# Mutations in a minibinder modelled against Rotaria maturase K

Target, maturase K from Rotaria (possibly a single domain): MIKLHSLTHLTMTLYNLEFDDFEEFLLKLCSPLQLFDAKIKSRDRSYLNADRWERFISQNMTSLIRFTFRYSDIIDDEFELTFYHSLINRFTSSFWIDRKWFFKLFIKENELIYSIRPYQYVSRDRKLQI

Starting binder, 73 residues: SFTPRELLARVKPRRRSSAAIEEAASGNPNRLVIYVLAINSRGDERELFIDVPEGVSSEAALDAILEALAEDQ

A model of the two together, with the target as the first chain:
Amino acid sequence: MIKLHSLTHLTMTLYNLEFDDFEEFLLKLCSPLQLFDAKIKSRDRSYLNADRWERFISQNMTSLIRFTFRYSDIIDDEFELTFYHSLINRFTSSFWIDRKWFFKLFIKENELIYSIRPYQYVSRDRKLQI
Amino acid sequence: SFTPRELLARVKPRRRSSAAIEEAASGNPNRLVIYVLAINSRGDERELFIDVPEGVSSEAALDAILEALAEDQ
Repeated sequence: MIKLHSLTHLTMTLYNLEFDDFEEFLLKLCSPLQLFDAKIKSRDRSYLNADRWERFISQNMTSLIRFTFRYSDIIDDEFELTFYHSLINRFTSSFWIDRKWFFKLFIKENELIYSIRPYQYVSRDRKLQI
Repeated sequence: SFTPRELLARVKPRRRSSAAIEEAASGNPNRLVIYVLAINSRGDERELFIDVPEGVSSEAALDAILEALAEDQ
């Protein structure tokens, strides 16, 4: 195994890459990432599997502090409202909440968009979050 | 058809350009496009891009990215 890097930050934008291949890449990279930002446009709905992400991050990305994720896919004739509703409560386990990595789901211009970002709440405390 | 060396030569360093990435993907909705911005512990930044030729596997394209990252440690 080649120890490739001491990478601490990785941003990726990926079109049409399947999640299995994406996972294999991250395993081969084998870097102690602190920040990971992924923008994915893909028909592979495996990217929306919260349990799979949780297991992968817990096992392989133990240095990760900041996770930003945006998935998009074109809405076509196969789009089902039942699938859309199934997405609402996927990324809500204590793993995600404790890390303050919160989801946002919407549809814009025939694209389904699902994103996870660090929660930033600005209130009377005037505390900024990352 | 494409050797690992030939794929590595197609990995292009670039400044960030989401428009260029989207343009490459828009011509064929099944086209594999990969953009990477990586920063090491010293703060050295690498920006890599590949518009993957037809017939080239995702694994081969990603291995070329890994090789490019390794060469410029």

The site combined a strand with an adjoining helical surface. Binder strand 1 paired through its backbone with the target stretch from S6 to Y15, and the loop before it reached target N16 and L17. Binder helix 2 rested on target Y15, while helix 3 lay against target D21, F25, K28 and L29.

All structures and outcomes were computed, and none was confirmed by experiment. Each variant carried mutations in the binder and was compared with the template, the best design up to that point.

## N30L and R31Y

The N30L/R31Y variant was a poorer predicted binder. Position 30 only grazed target N16 with either side chain, and Y31 retained the backbone hydrogen bond that R31 had made to it. Further along the strand, binder I39 lost a backbone hydrogen bond to target T8, so the cost may have been indirect.

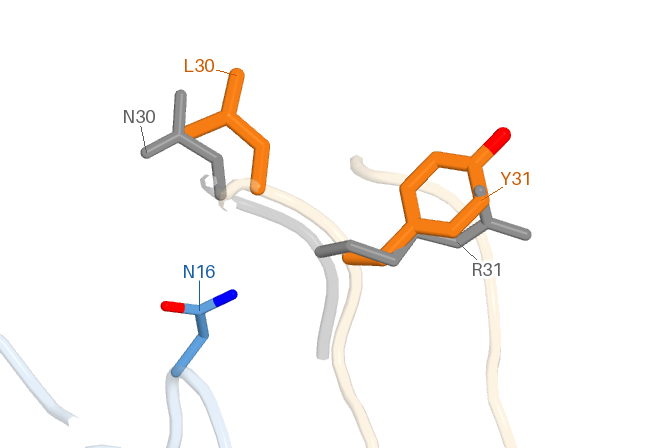
R31Y and N30L beside target N16, with old side chains in gray, new ones in orange and target residues in blue. The close-ups each come from a single predicted structure, whose polar contacts are dashed; the description keeps to bonds found in a majority of the models.

## N30R and N40D

Combining N30R with N40D left predicted binding essentially unchanged. R30 was as peripheral to target N16 as the asparagine had been. At the far end of strand 1, D40 packed against target L7 just as N40 had, consistent with their similar shapes.

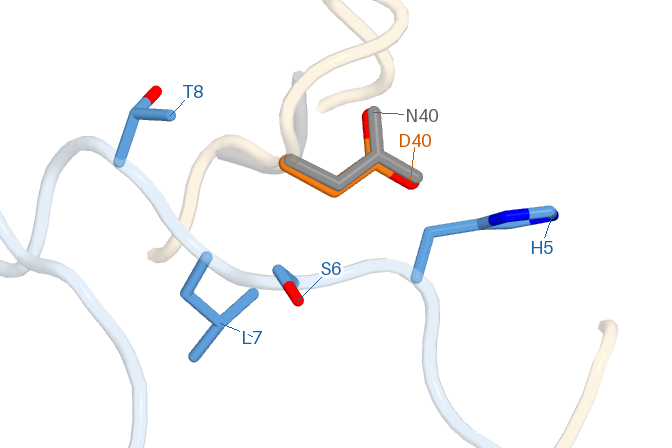
N40D with target H5, S6, L7 and T8.

## S58I and Q73Y

With S58I and Q73Y, the design ranked worse. In helix 3, I58 replaced serine against target D21, putting a branched hydrocarbon beside a carboxylate. The terminal Y73 improved on the glancing contacts of glutamine, packing on target L4 and forming a backbone hydrogen bond to S6. However, binder A38 lost contact with target L7, and binder L62 with target L17, which may have outweighed those gains.

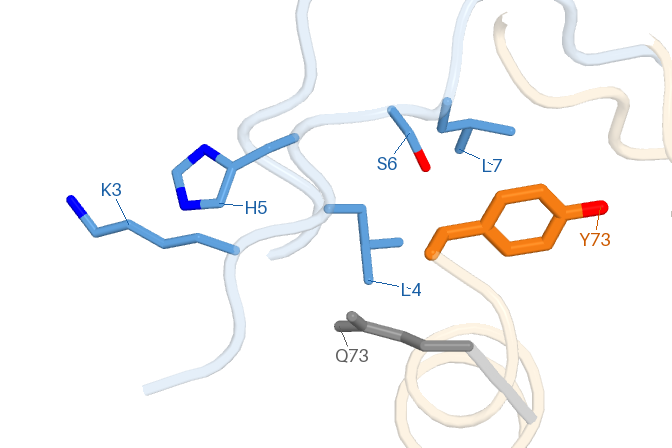
Q73Y with target residues K3 to L7.

## P29Y and I65F

P29Y together with I65F was predicted to diminish binding. The backbone of loop residue P29 had hydrogen-bonded to target N16, which Y29 merely brushed. I65 had packed against target F25, but F65 found no stable contact, despite the potential for aromatic stacking. Either loss could have accounted for the result.

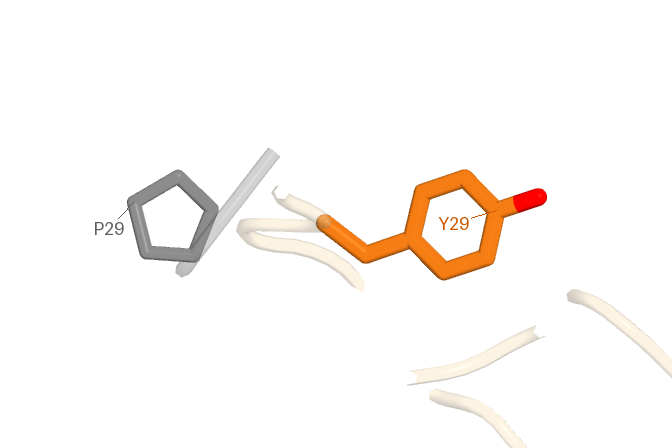
P29Y, with no target residue near enough to be drawn.

## L32K and S41E

The L32K/S41E variant was expected to be a stronger binder and became the template. L32 had packed on target L17, whereas K32 lay against both N16 and L17. Lysine may have suited this mixed surface because its methylenes can cover a leucine while its amine stays solvated. E41 preserved the backbone pairing with target S6 and added packing against it. Binder I34 and S58 also gained contact with target L17, and binder N40 with target H5. The contributions of the two mutations were not separated.

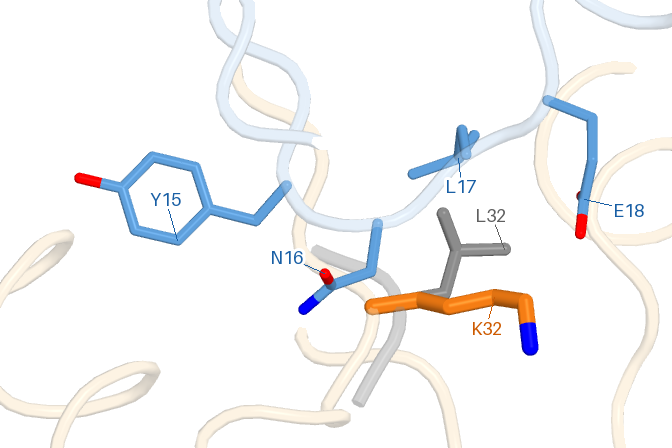
L32K with target Y15, N16, L17 and E18.

## N40D and D72S

N40D and D72S made no appreciable difference to the ranking. D40 gave up the packing of N40 on target H5 and L7 and only skimmed S6 to T8, suggesting that this packing mattered little. Position 72, in the binder's tail, had no persistent target contact as either residue.

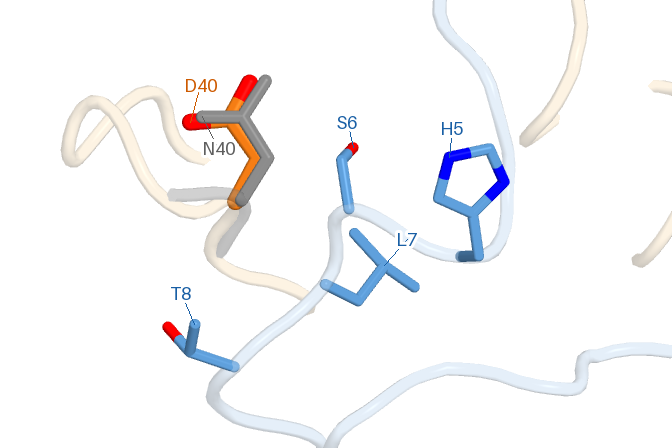
N40D near target residues H5 to T8.

## R31L and A70R

Predicted binding held steady with R31L and A70R. L31 kept the hydrogen bond to target N16, which came from the binder backbone and did not require arginine. In helix 3, A70 had packed on target I2 and L4, while R70 instead hydrogen-bonded to the backbone of target K28, apparently an even exchange.

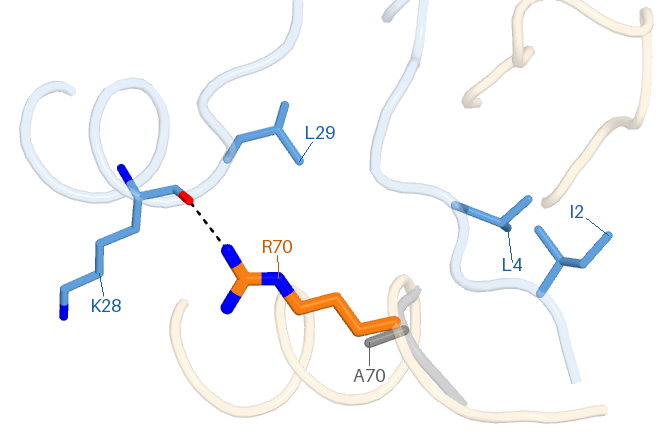
A70R with target I2, L4, K28 and L29.

## L37K, N40D and E59Q

The variant carrying L37K, N40D and E59Q ranked level with the template. K37 maintained the backbone pairing with target T11, and D40 again let go of target H5 and L7. Q59 removed a negative charge close to target D21 but scarcely reached D21 or K28. Relieving that potential repulsion brought no net benefit in this combination.

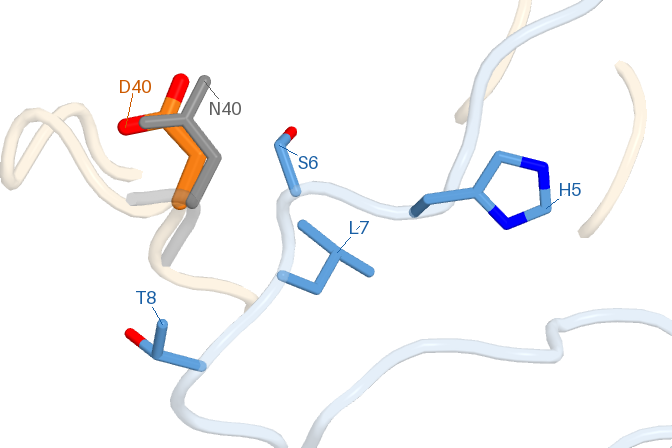
N40D alongside target H5, S6, L7 and T8.

## R31K and K32W

R31K with K32W gave a far poorer predicted binder. K31 retained the backbone hydrogen bond to target N16, and W32 still packed on N16 and L17. Around them, however, binder I34 and S58 lost contact with L17, and the S58 hydrogen bond moved from target E18 to D21. The rigid indole may have crowded a region that accommodated a flexible lysine, although R31K could also have contributed.

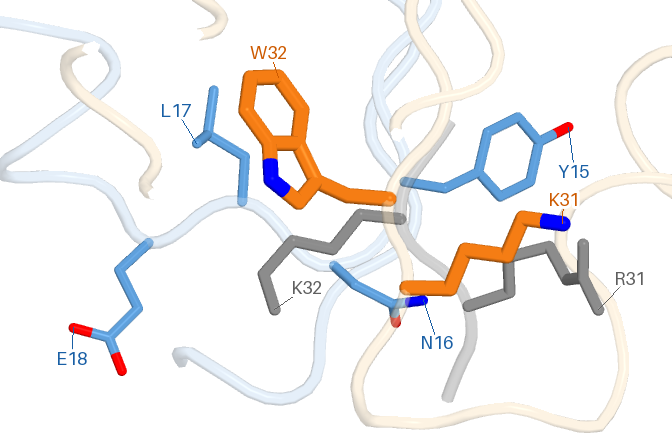
K32W and R31K with target residues Y15 to E18.

## V33L, L37I and E41D

V33L, L37I and E41D were together neutral for predicted binding. L33 paired with and packed on target Y15 as valine had, I37 stayed paired with target T11, and D41 reproduced the contacts of glutamate with target S6. These conservative mutations left the strand pairing intact.

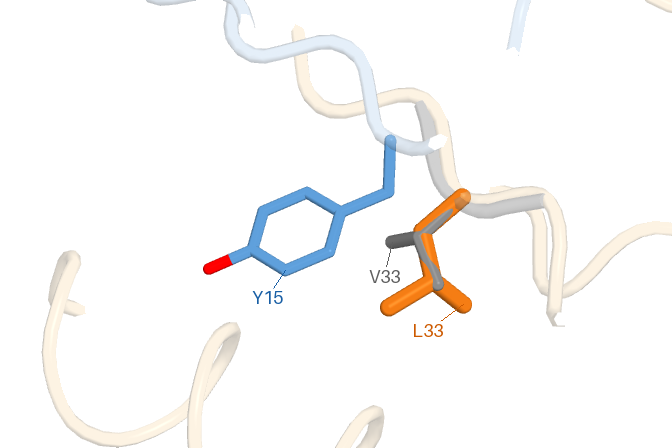
V33L with target Y15.

## E41Q, S58R and L66Q

The E41Q/S58R/L66Q variant was expected to be a much weaker binder. Q41 remained paired with target S6 but shifted its packing to T8. R58 formed a salt bridge with target D21, giving up the serine's packing on L17 and hydrogen bond to E18. Q66 hydrogen-bonded to the backbone of target F25 and kept the leucine's neighbours, F25, K28 and L29, placing a polar amide on a largely nonpolar patch.

Binder Q73 gained contact with target L4, but binder K32 left target N16 and L17, and binder I34 also left L17. Uncovering that leucine plausibly cost more than the new polar bonds returned.

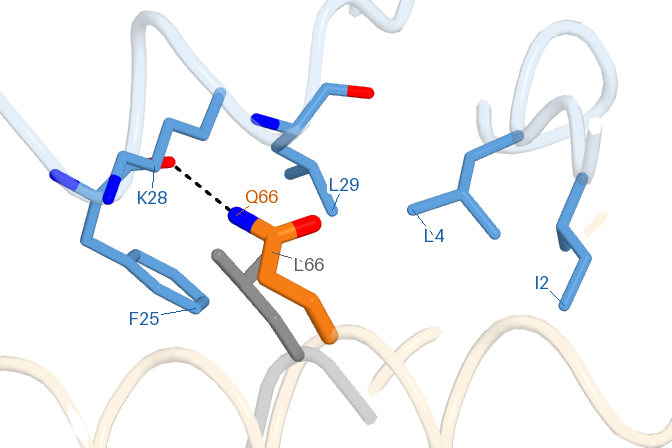
L66Q with target I2, L4, F25, K28 and L29.

## K32R and L66A

Introducing K32R and L66A barely altered the ranking. R32 lost the lysine's packing on target L17, but packed on N16, hydrogen-bonded to its backbone and formed a salt bridge with E18. A66 kept target F25 and exchanged K28 and L29 for I2 and L4. Both mutations may have been tolerated, or one may have offset the other.

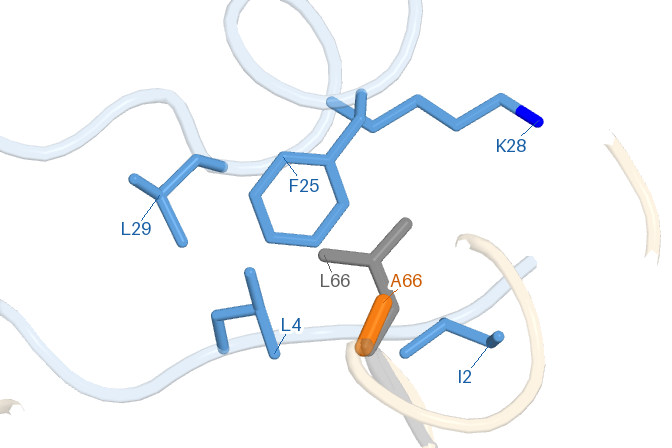
L66A with target I2, L4, F25, K28 and L29.

## K32S, V36T and E41Q

With K32S, V36T and E41Q, the design ranked far worse. Its position on the target was too uncertain for new contacts to be assigned. Serine lacked the reach with which K32 had covered target N16 and L17, threonine introduced a hydroxyl where V36 had packed on target M12, and glutamine removed the charge beside target S6. Any of these could have contributed.

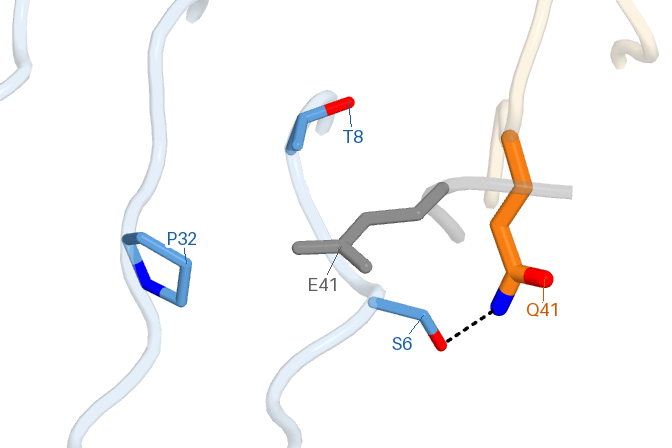
E41Q with target S6, T8 and P32.

## N30D, N40S and E59K

N30D, N40S and E59K had little net effect on predicted binding. D30 remained marginal, near target N16 and R43, and S40 lost the packing on target H5 and L7. K59 replaced the like-charge contact with target D21 by a salt bridge to E24, but approached the positive target K28, so the electrostatic effects may have cancelled. Binder S58 gained a hydrogen bond to the backbone of target E18, and binder L62 reached target F22.

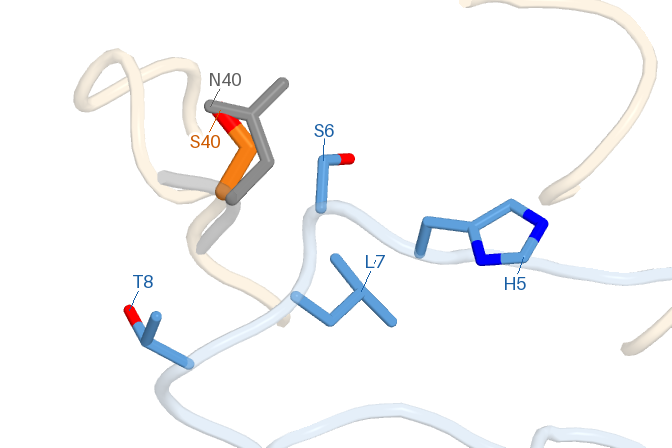
N40S with target residues H5 to T8.

## L37S, N40D and E41S

The L37S/N40D/E41S variant was a comparable predicted binder to the template. S37 still paired with target T11, and D40 retained target H5 but not L7. Restoring serine at position 41 removed the packing on target S6 while preserving the backbone bond. This tolerance suggested, without proving, that the earlier gain from L32K/S41E owed more to the lysine.

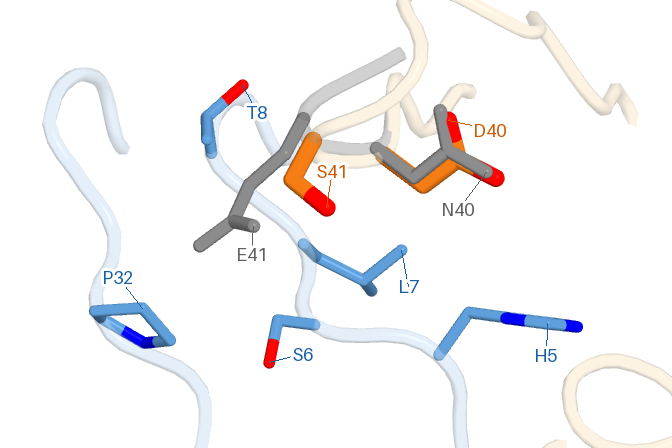
N40D and E41S with target residues H5 to T8 and P32.

## I21A, R31L and A70R

I21A, R31L and A70R were predicted to boost binding, and all three entered the template. I21, in helix 2, had by then only brushed target Y15, and A21 made no lasting contact. L31 kept the backbone hydrogen bond to target N16, while R70 retained the alanine's contact with target L4 but not I2. Binder E22 and S26 now packed on Y15, and A25 took over from P29 in hydrogen-bonding to N16.

Because R31L/A70R alone had been neutral on the same template, I21A made the difference in this background. The smaller side chain probably let helix 2 settle more closely around Y15.

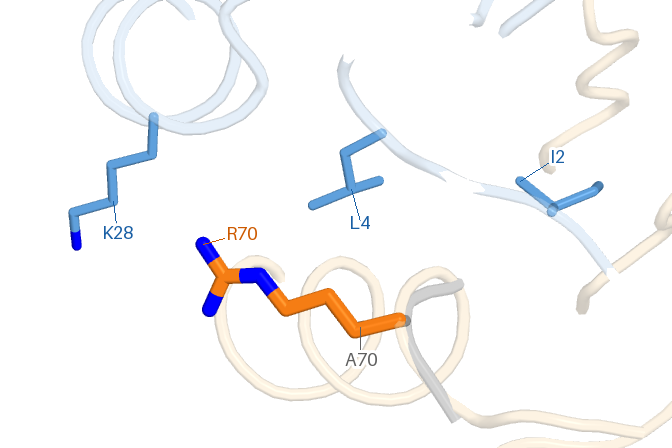
A70R with target I2, L4 and K28.

## E22N, K32L and E45L

E22N, K32L and E45L were predicted to diminish binding sharply. The shorter N22 lost the glutamate's packing on target Y15. L32 left target N16 and L17 to pair with and pack on Y15, suggesting a local shift of the chain. In strand 2, L45 lost a faint contact with target I2. Binder A25 also released N16, and binder S26 released target Y15 and K41, so both helix 2 and the following loop appeared disturbed.

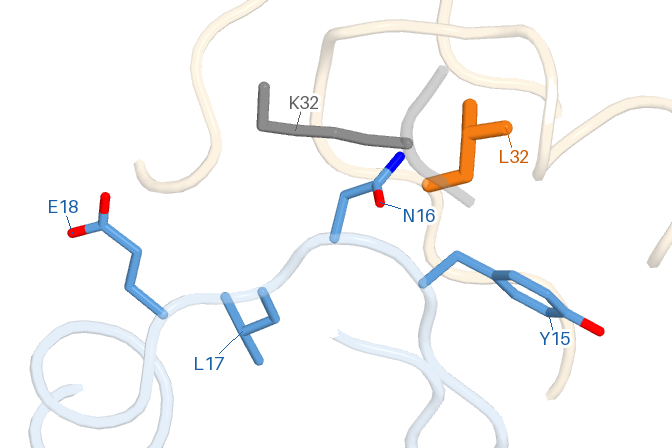
K32L with target Y15, N16, L17 and E18.

## A24I and L37K

The A24I/L37K variant ranked worse. Neither A24 nor I24 engaged the target consistently, and K37 stayed paired with target T11. Yet binder S26 lost target Y15 and K41, and the hydrogen bond to target N16 reverted from A25 to P29. Since L37K had been tolerated in an earlier combination, added bulk within helix 2 was the likelier cause, though it was not tested alone.

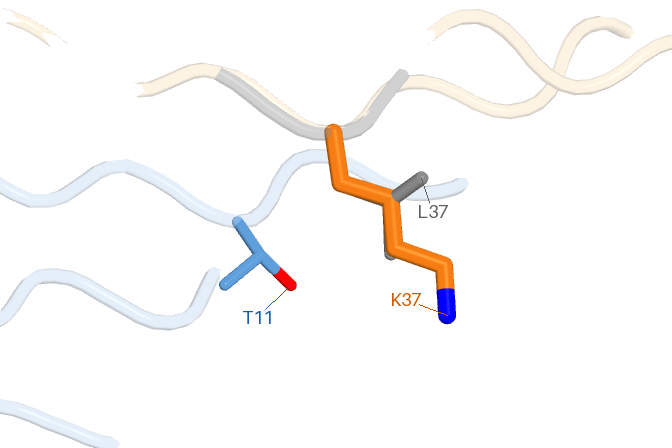
L37K with target T11.

## The resulting design and the target's preferences

The best design carried I21A, R31L, L32K, S41E and A70R. It ranked far better than the starting binder, and its interface was predicted with confidence.

Final sequence: SFTPRELLARVKPRRRSSAAAEEAASGNPNLKVIYVLAINERGDERELFIDVPEGVSSEAALDAILEALREDQ

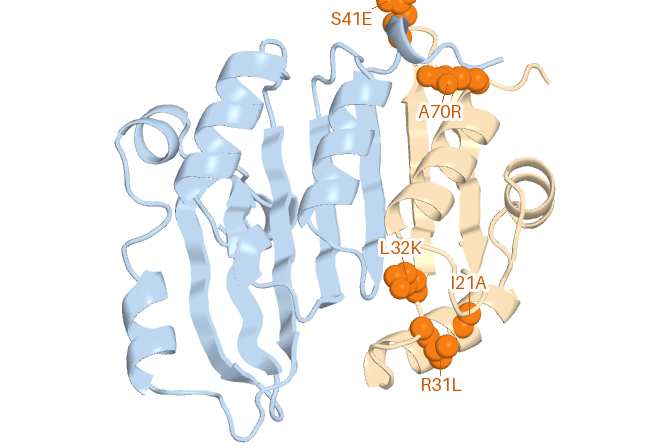
The whole final complex, with the target in pale blue, the binder in pale orange and side chains that differ from the start as orange spheres.

The predictions favored an unbroken backbone pairing between binder residues 33 to 41 and target S6 to Y15, with nonpolar I34, V36 and A38 against target L14, M12 and L7. Binder positions 37 and 40 accepted varied side chains. Position 41 accepted glutamate, aspartate or serine, while glutamine appeared only in much poorer combinations.

Around target Y15 to E18, the models preferred a long, flexible, basic residue at binder position 32 and a small serine at 58. In helix 2, they favored alanine at 21 and probably 24, with E22, A25 and S26 against target Y15. In helix 3, the aliphatic L62, I65 and L66 covered target F25 and D63 formed a salt bridge with target K28, although alanine was tolerated at 66 alongside R32.

With the caveat that mutations were tested in groups, the predictions argued against tryptophan, serine or leucine at binder position 32, larger residues at 24, 29, 58 or 65, and polar replacements at 36 or 66. New salt bridges alone did not mark better designs, and the models favored keeping target Y15 and L17 closely covered.